# Side-chain substitutions in a minibinder against a dipteran SCP2 domain-containing protein

A protein surface that mixes methionine, alanine and proline with charged side chains poses a chemical problem: a binder must cover the nonpolar groups while leaving the charges either paired or in water. Here that surface belongs to an SCP2 domain-containing protein from Diptera, and the binder is a helical design of 75 residues. All structures and outcomes are computed rather than measured.

Target sequence: MSLKSESVIERVRARLDKIDPANRQVTNVYKVKITVGGNVTKTWILDLKNVKLYEGDDSAECTLICDDQAFLDIADKKMEAKEAREKGLLSVEGEMDLAMKLVPYIATI

Starting binder sequence: SLRAKLAELRRIQRTFKEVLAGGLRNRADAQRRLAEGSGEPVEDLKQEIRTTYIQEDGLKDFWERVLGEHEKKYS

A model of the two together, with the target as the first chain:
């Protein structure tokens, strides 16, 4: 099934291909669960330690749970992460300091 | 325990400060490039600068929610 969030995933993948290994600021493993109608429909692993992005449900240090449309709207700057959280469309589990490290990264996709 | 919660909060605060400092550096860099006429489109640089303010607001909001959640656990 093709999700709206998959276009964002491809933008992230393109960004990963351009990472300078000598200048990496975030080296943690994240999980992104995409929901449709409140149900987790697809799960991605963003492994910044090994610079990999793949569909999977492996162990991660921090998990983002986000509505499919909201994920695209945040990436397109049509919705702020704050608004998404207030509406229950985005939540964060795990180590909160790791989620903070993603804030600048999210804003430049 | 209380010690563990305070240690966690201090770790989160340290990360907040580090990310904030990085964002301020990125803003200063974009502002310098705009002022020096880097050859980049002016509107792209202005958007880059606006993005740093959005990032800062989001980071502060996230920090405030961390404090709020900590306060609930204490009550």
């Amino acid at each position: 099934m093709s999700l709206k969030s998959e276009s964002v995933i491809e933008r992230v993948r393109a960004r990963l291909d351009k990472i300078d290994p000598a200048n990496r600021q975030v080296t943690n493993v994240y999980k992104v669960k995409i929901t449709v109608g409140g149900n987790v429909t697809k799960t991605w692993i963003l492994d910044l330690k090994n610079v990999k992005l793949y569909e999977g449900d492996d162990s991660a240090e921090c998990t983002l749970i986000c509505d499919d449309q909201a994920f695209l709207d945040i990436a397109d700057k049509k919705m702020e992460a704050k608004e998404a959280r207030e509406k229950g469309l985005l939540s964060v589990e795990g180590e909160m300091d790791l989620a903070m490290k993603l804030v600048p990264y999210i804003a430049t996709i | 325990s209380l010690r563990a919660k305070l240690a966690e909060l201090r770790r989160i605060q340290r990360t907040f400060k580090e990310v904030l400092a990085g964002g301020l550096r990125n803003r200063a860099d974009a502002q310098r490039r705009l002022a020096e006429g880097s050859g980049e489109p002016v509107e792209d640089l202005k958007q880059e600068i606006r993005t740093t303010y959005i990032q800062e607001d989001g980071l502060k909001d996230f920090w405030e929610r961390v404090l709020g959640e900590h306060e609930k656990k204490y009550s």

Each candidate is made from, and compared with, the parent, meaning the best design so far. Substituted residues always belong to the binder, and the residues they contact belong to the target.

## The target helix around Met100 and Pro104

The first candidate has glutamate in place of Val19, which rests against target Lys101 and Pro104. It ranks lower, and no reliable binding mode emerges. A carboxylate probably covers the proline ring poorly, even with a lysine nearby.

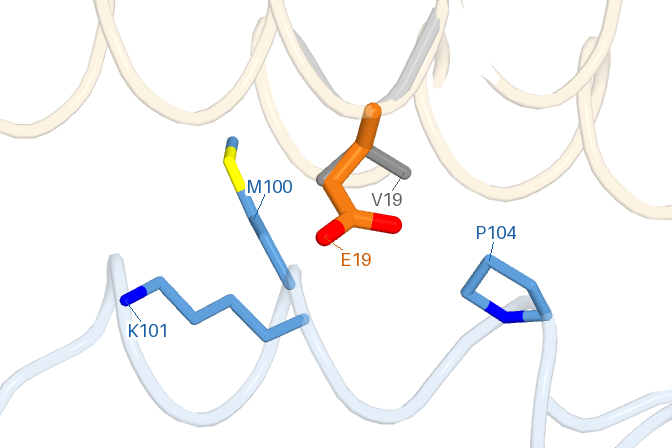
Glutamate (orange) in place of Val19 (gray), overlaid on the parent's pose, with target Met100, Lys101 and Pro104 in blue. The close-ups each come from a single predicted structure, whose polar contacts are dashed; the text counts only contacts that most of the models share.

Tyrosine in place of Phe62 adds a hydroxyl to a ring that contacts target Met96, Ala99 and Met100. The substitution is predicted to impair binding. The complex becomes uncertain, perhaps because these nonpolar side chains offer the hydroxyl no partner.

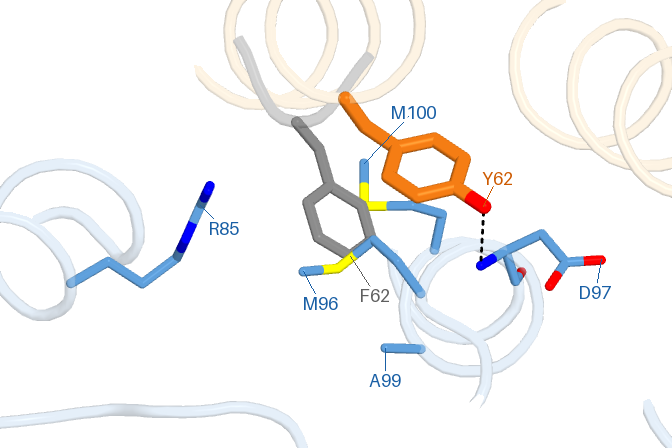
Tyrosine in place of Phe62, with target Arg85, Met96, Asp97, Ala99 and Met100.

Glutamate in place of Gln55 puts a charge on a residue lying against target Pro104. This candidate is disfavored by the calculation and cannot be placed with confidence. A neutral amide, able to donate hydrogen bonds, may suit this spot better.

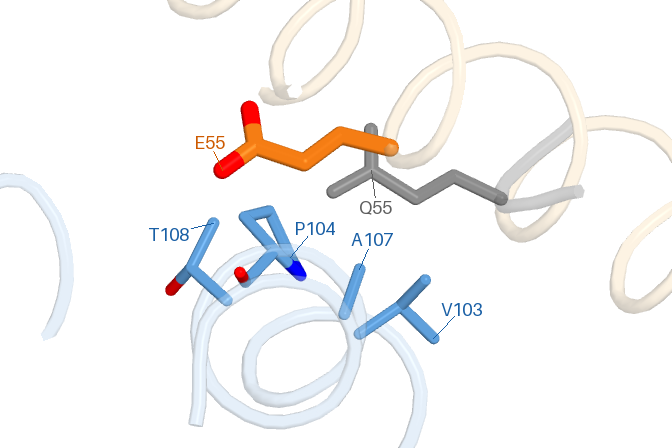
Glutamate in place of Gln55, with target Val103, Pro104, Ala107 and Thr108.

## The target surface around Ala81 and Arg85

Valine in place of Arg65 removes a positive charge close to target Arg85. The candidate ranks far higher and becomes the parent. The binder shifts, and Val65 settles against target Ala81, Lys82, Arg85 and Leu90. Binder Asp61 gains a hydrogen bond to the Ala81 backbone, although it also meets the like-charged Glu80. Exchanging repulsion for compact nonpolar contact probably explains the gain.

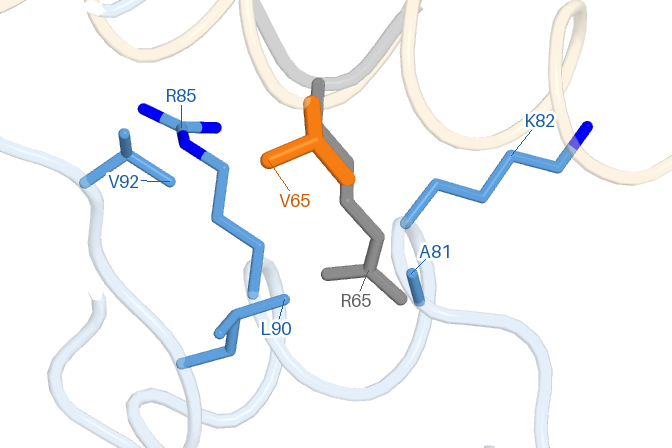
Valine in place of Arg65, with the old binder overlaid on the new pose, beside target Ala81, Lys82, Arg85 and Leu90.

Leucine in place of Gln55 is paired with tryptophan in place of Asp61. Gln55 touches target Pro104, while Asp61 contacts Glu80 and Ala81 and hydrogen-bonds to the backbone of Ala81 and Lys82. The pair is strongly disfavored, leaving no dependable pose. Loss of those backbone bonds may contribute, but neither substitution is tested alone.

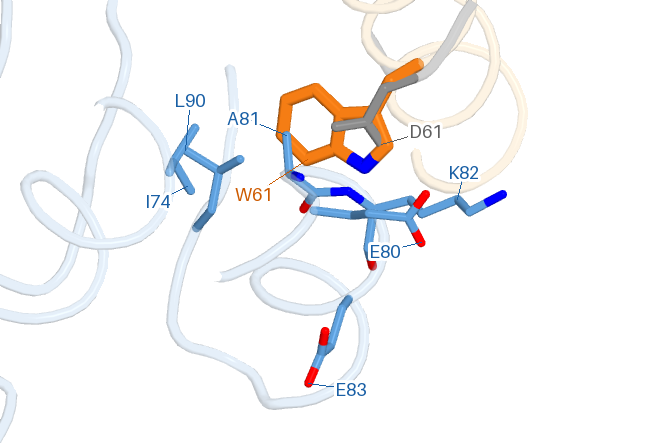
Tryptophan in place of Asp61, overlaid on the parent's pose, near target Glu80, Ala81 and Lys82.

Isoleucine in place of Glu69 replaces a residue that contacts target Arg85, Ser91, Val92 and Met96, with a salt bridge to Arg85 and a hydrogen bond to the Val92 backbone. Predicted binding is much weaker. Ile69 touches only Arg85, and binder Gly68 loses its backbone hydrogen bond to that arginine. The glutamate's charge and reach both appear useful.

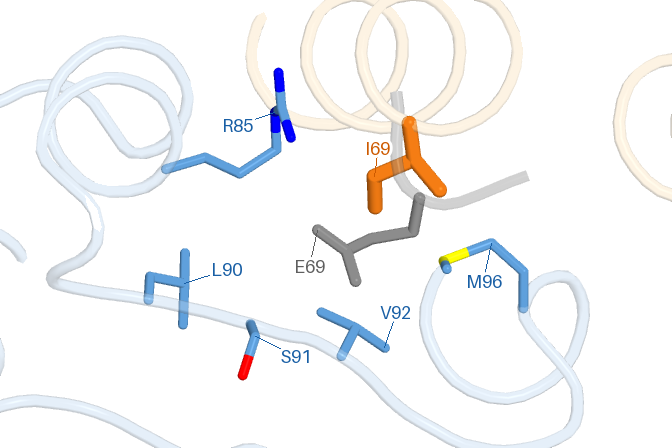
Isoleucine in place of Glu69, with target Arg85, Leu90, Ser91, Val92 and Met96.

## The rim near target Gly94 and Asp97

Glycine in place of Glu8 accompanies arginine in place of Lys73. Both original residues graze target Met96, and Glu8 also brushes Gly94. The ranking is essentially unchanged, so the parent stays. Gly8 makes no persistent contact, while Arg73 hydrogen-bonds to the Gly94 backbone. These peripheral changes may be minor or may cancel.

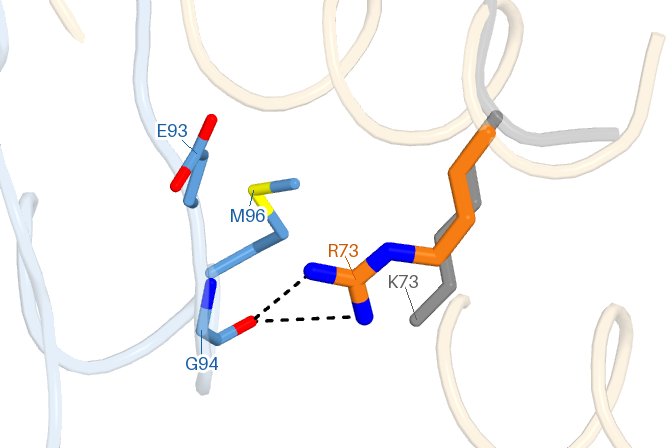
Arginine in place of Lys73, with target Glu93, Gly94 and Met96.

Histidine in place of Arg11 shortens a side chain that lies against target Asp97. The candidate ranks far lower, with no well-defined binding mode. Histidine, mostly neutral, probably complements the aspartate less well than a long, positive arginine.

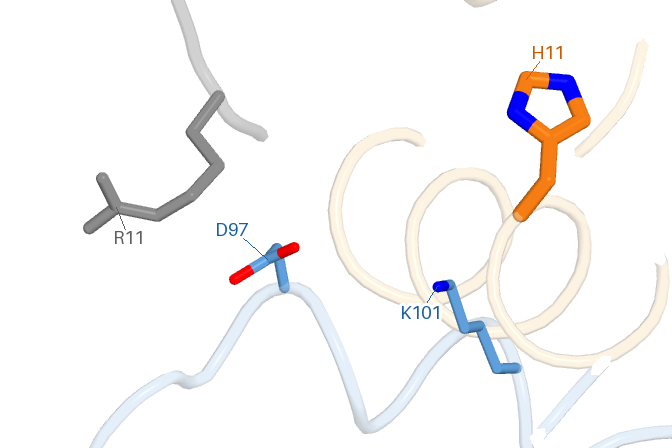
Histidine in place of Arg11, overlaid on the parent's pose, with target Asp97 and Lys101.

## The face between target Arg85 and Met100

Glutamate in place of Gln47, which has no stable contact, is combined with aspartate in place of Glu69, which spans target Arg85, Ser91, Val92 and Met96. The combination is predicted to impair binding greatly. Glu47 remains unengaged, Asp69 keeps only the Arg85 salt bridge, and binder Gln55 leaves Pro104. Charge alone seems insufficient at position 69, although Glu47 may share responsibility.

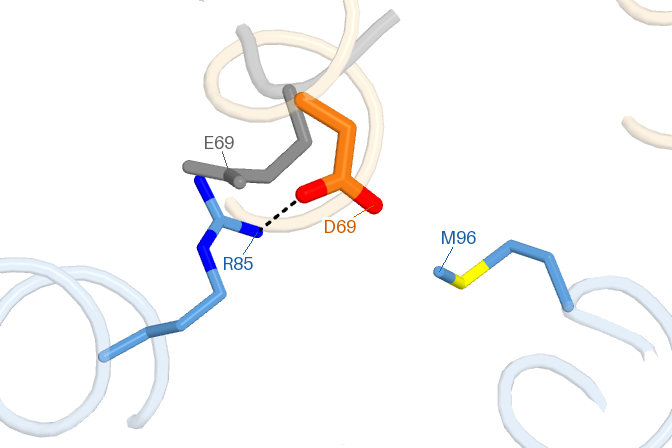
Aspartate in place of Glu69, with the old binder overlaid on the new pose, beside target Arg85 and Met96.

Asparagine in place of Phe62 removes a ring that, in this parent, sits against target Ala81, Ala99 and Val103. The calculation strongly disfavors it. Asn62 instead hydrogen-bonds to Arg85, while binder Gln55 loses Pro104 and Val65 loses Leu90. As with tyrosine, a polar group seems ill suited to this nonpolar patch.

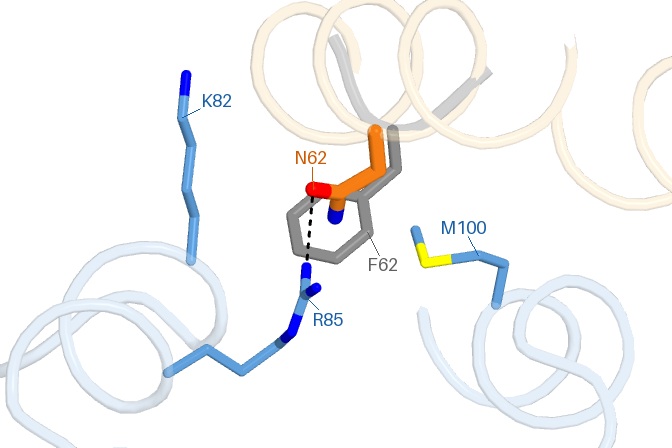
Asparagine in place of Phe62, with the old binder overlaid on the new pose, beside target Lys82, Arg85 and Met100.

Phenylalanine in place of Ile12, which touches target Asp97, comes with proline in place of Glu69, the salt-bridge partner of Arg85. The candidate ranks far lower, and its placement is unreliable. Proline removes the carboxylate and may distort the helix, but its effect cannot be separated from that of Phe12.

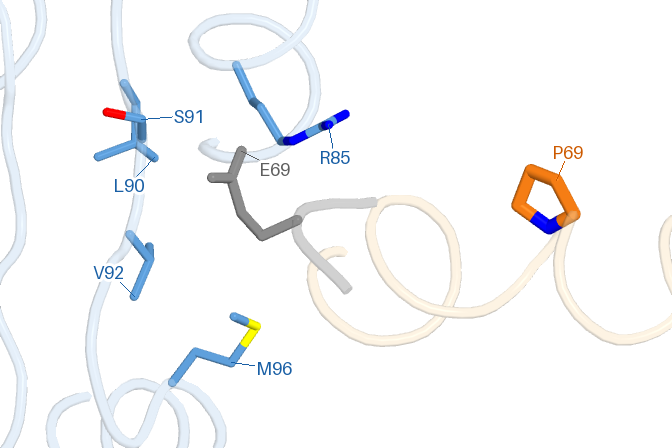
Proline in place of Glu69, overlaid on the parent's pose, near target Arg85, Ser91, Val92 and Met96.

Phenylalanine in place of Val66 enlarges a side chain that meets target Met96 and Met100. This candidate is predicted to bind much more weakly. Phe66 retains only Met96, and binder Asp61 loses Glu80 and Ala81. New contacts, including a salt bridge from binder Arg11 to target Glu95, do not compensate. The ring is probably too bulky to preserve the parent's fit.

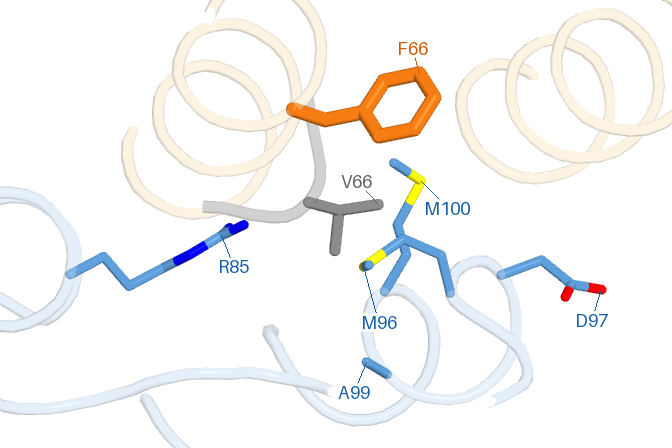
Phenylalanine in place of Val66, with target Arg85, Met96, Asp97, Ala99 and Met100.

Tryptophan in place of Gly68 is joined by glutamine in place of Lys72. The Gly68 backbone hydrogen-bonds to target Arg85, and Lys72 holds a like charge near that arginine. The pair ranks far lower. Trp68 reaches target Glu86, Gln72 has no lasting contact, and binder Asp61 again loses Glu80 and Ala81. The indole may displace the helix, outweighing any relief of repulsion.

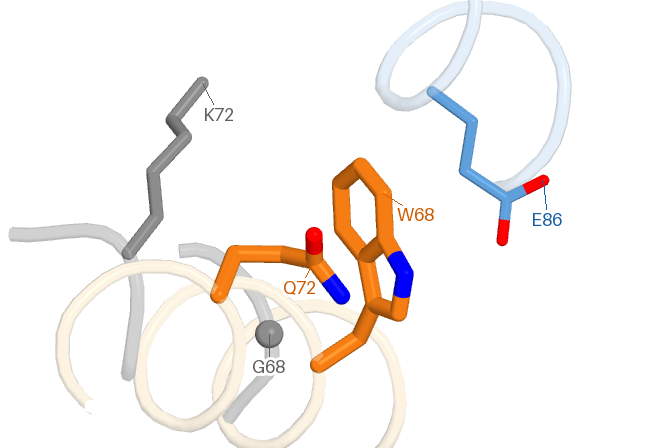
Tryptophan and glutamine in place of Gly68 and Lys72, with the old binder overlaid on the new pose, beside target Glu86.

Glutamine in place of Glu64, which forms a salt bridge with target Lys82, is paired with isoleucine in place of Val66, which contacts Met96 and Met100. Predicted binding is about the same, and the parent is retained. Gln64 still touches Lys82, and Ile66 meets Val92 and Met96. Unless the effects offset each other, the salt bridge seems dispensable and modest growth at position 66 tolerable.

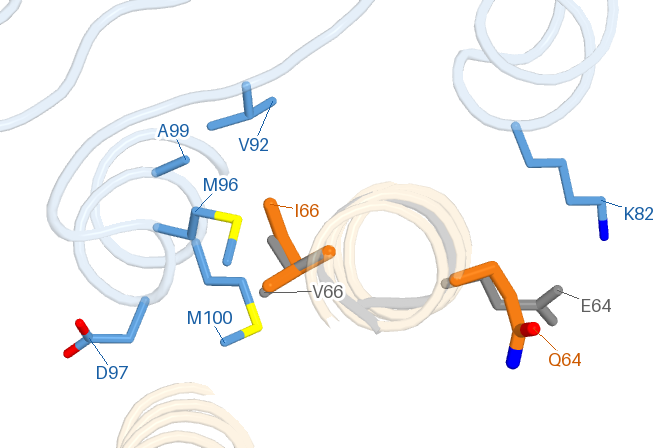
Glutamine and isoleucine in place of Glu64 and Val66, near target Lys82, Val92, Met96 and Met100.

Aspartate in place of Glu64 shortens the partner of target Lys82, while glutamine in place of Val65 alters the residue against Ala81, Lys82, Arg85 and Leu90. The candidate is heavily disfavored. Asp64 disengages, and Gln65 hydrogen-bonds to Arg85 and the Lys82 backbone but gives up Ala81 and Leu90. Binder Asp61 also leaves Ala81. The new polar bonds apparently cannot repay these combined losses.

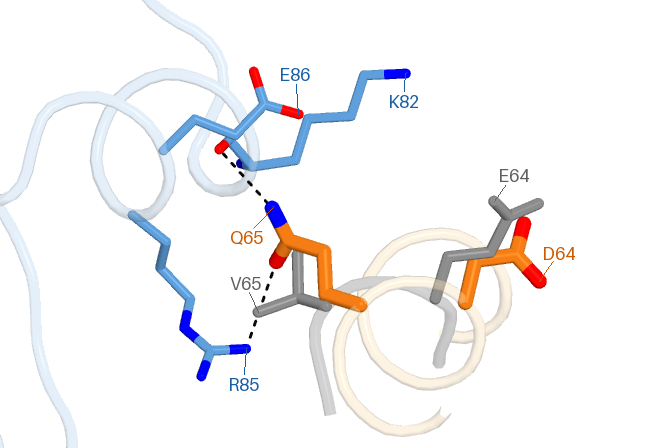
Aspartate and glutamine in place of Glu64 and Val65, with the old binder overlaid on the new pose, beside target Lys82, Arg85 and Glu86.

## The binder's second helix from position 51 to 65

Aspartate in place of Thr51, which has no stable contact in this parent, accompanies methionine in place of Phe62, which touches target Ala81, Ala99 and Val103. The pair is predicted to improve binding, and both substitutions pass into the new parent. Asp51 reaches target Thr108, and Met62 lies against Ala99, Met100 and Val103, although binder Glu69 loses its Val92 hydrogen bond. Flexible, nonpolar methionine may fit the patch well, but either substitution could account for the gain.

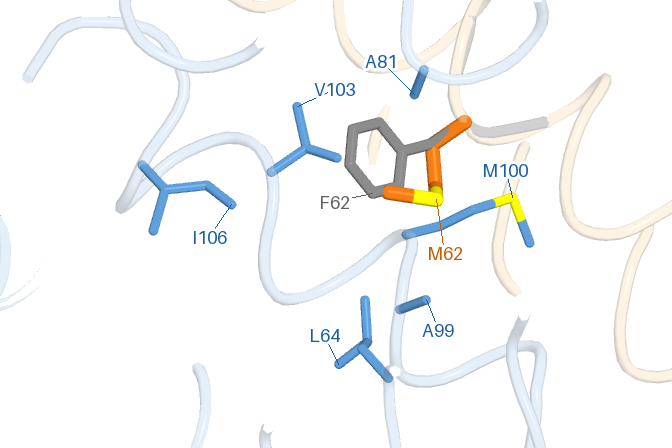
Methionine in place of Phe62, with target Leu64, Ala81, Ala99, Met100, Val103 and Ile106.

Tyrosine in place of Leu59, which rests on target Met100, is combined with isoleucine in place of Val65, which contacts Ala81, Lys82, Arg85 and Leu90. This candidate ranks far below the parent. Tyr59 moves to Val103 and Pro104, Ile65 misses Leu90, and binder Val19 loses Lys101 and Pro104. Added bulk at either position may disturb the seating of the helices.

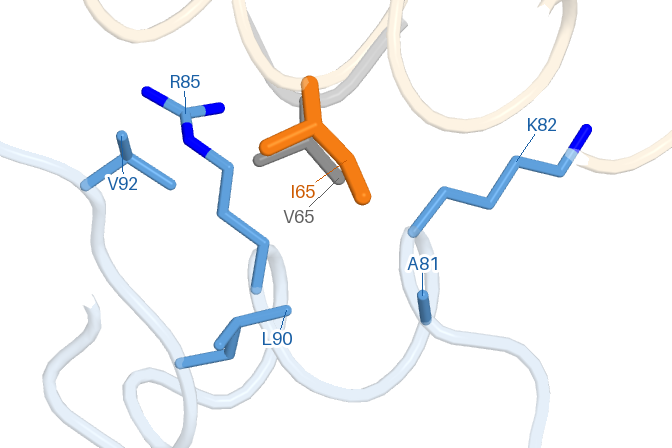
Isoleucine in place of Val65, with target Ala81, Lys82, Arg85, Leu90 and Val92.

Leucine in place of Thr52 changes a residue with no persistent target contact. The candidate ranks about level with the parent and is not carried forward. Binder Glu69 regains its hydrogen bond to the target Val92 backbone, but Leu52 remains unengaged, which probably explains the indifference.

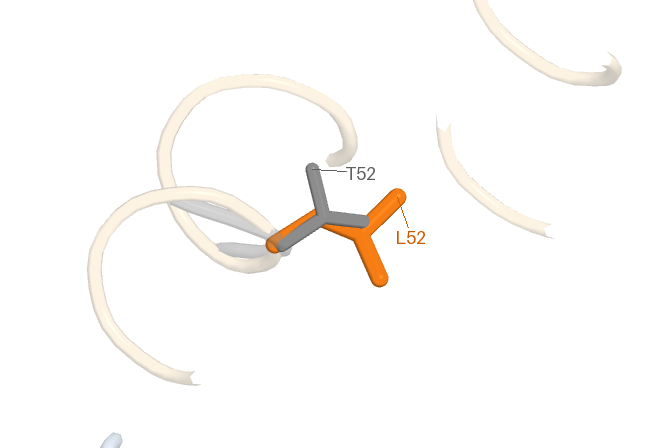
Leucine in place of Thr52, with no target residue near enough to draw.

## The assembled interface

The best design carries Asp51, Met62 and Val65. It ranks far above the starting binder, and its interface is predicted with confidence.

Final binder sequence: SLRAKLAELRRIQRTFKEVLAGGLRNRADAQRRLAEGSGEPVEDLKQEIRDTYIQEDGLKDMWEVVLGEHEKKYS

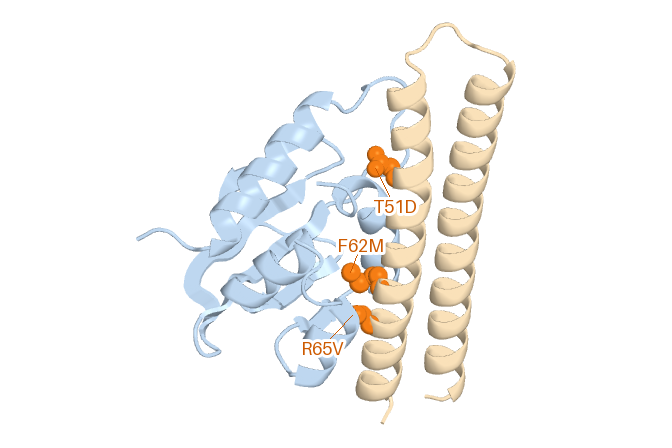
The final complex, with the target pale blue, the binder pale orange and the side chains that differ from the start as orange spheres.

The predictions favor a nonpolar center, in which binder Phe16, Val19, Leu59, Met62, Trp63 and Val66 cover the target helix from Met96 to Pro104. Position 62 suits methionine or phenylalanine, and position 66 a modest aliphatic side chain. The clearest single gain comes from a small, nonpolar valine at position 65, beside target Ala81, Arg85 and Leu90.

Around this center, the calculation favors polar side chains with suitable charge and reach: binder Glu69 at target Arg85, Arg11 at Asp97, and neutral Gln55 at Pro104. The hydrogen bond from binder Asp61 to the target Ala81 backbone also appears worth preserving, since several disfavored candidates lose it. The predictions argue against a positive charge at position 65, polar groups at 62, carboxylates at 19 or 55, a shorter or uncharged side chain at 69, and added aromatic bulk along the contact face of the second helix.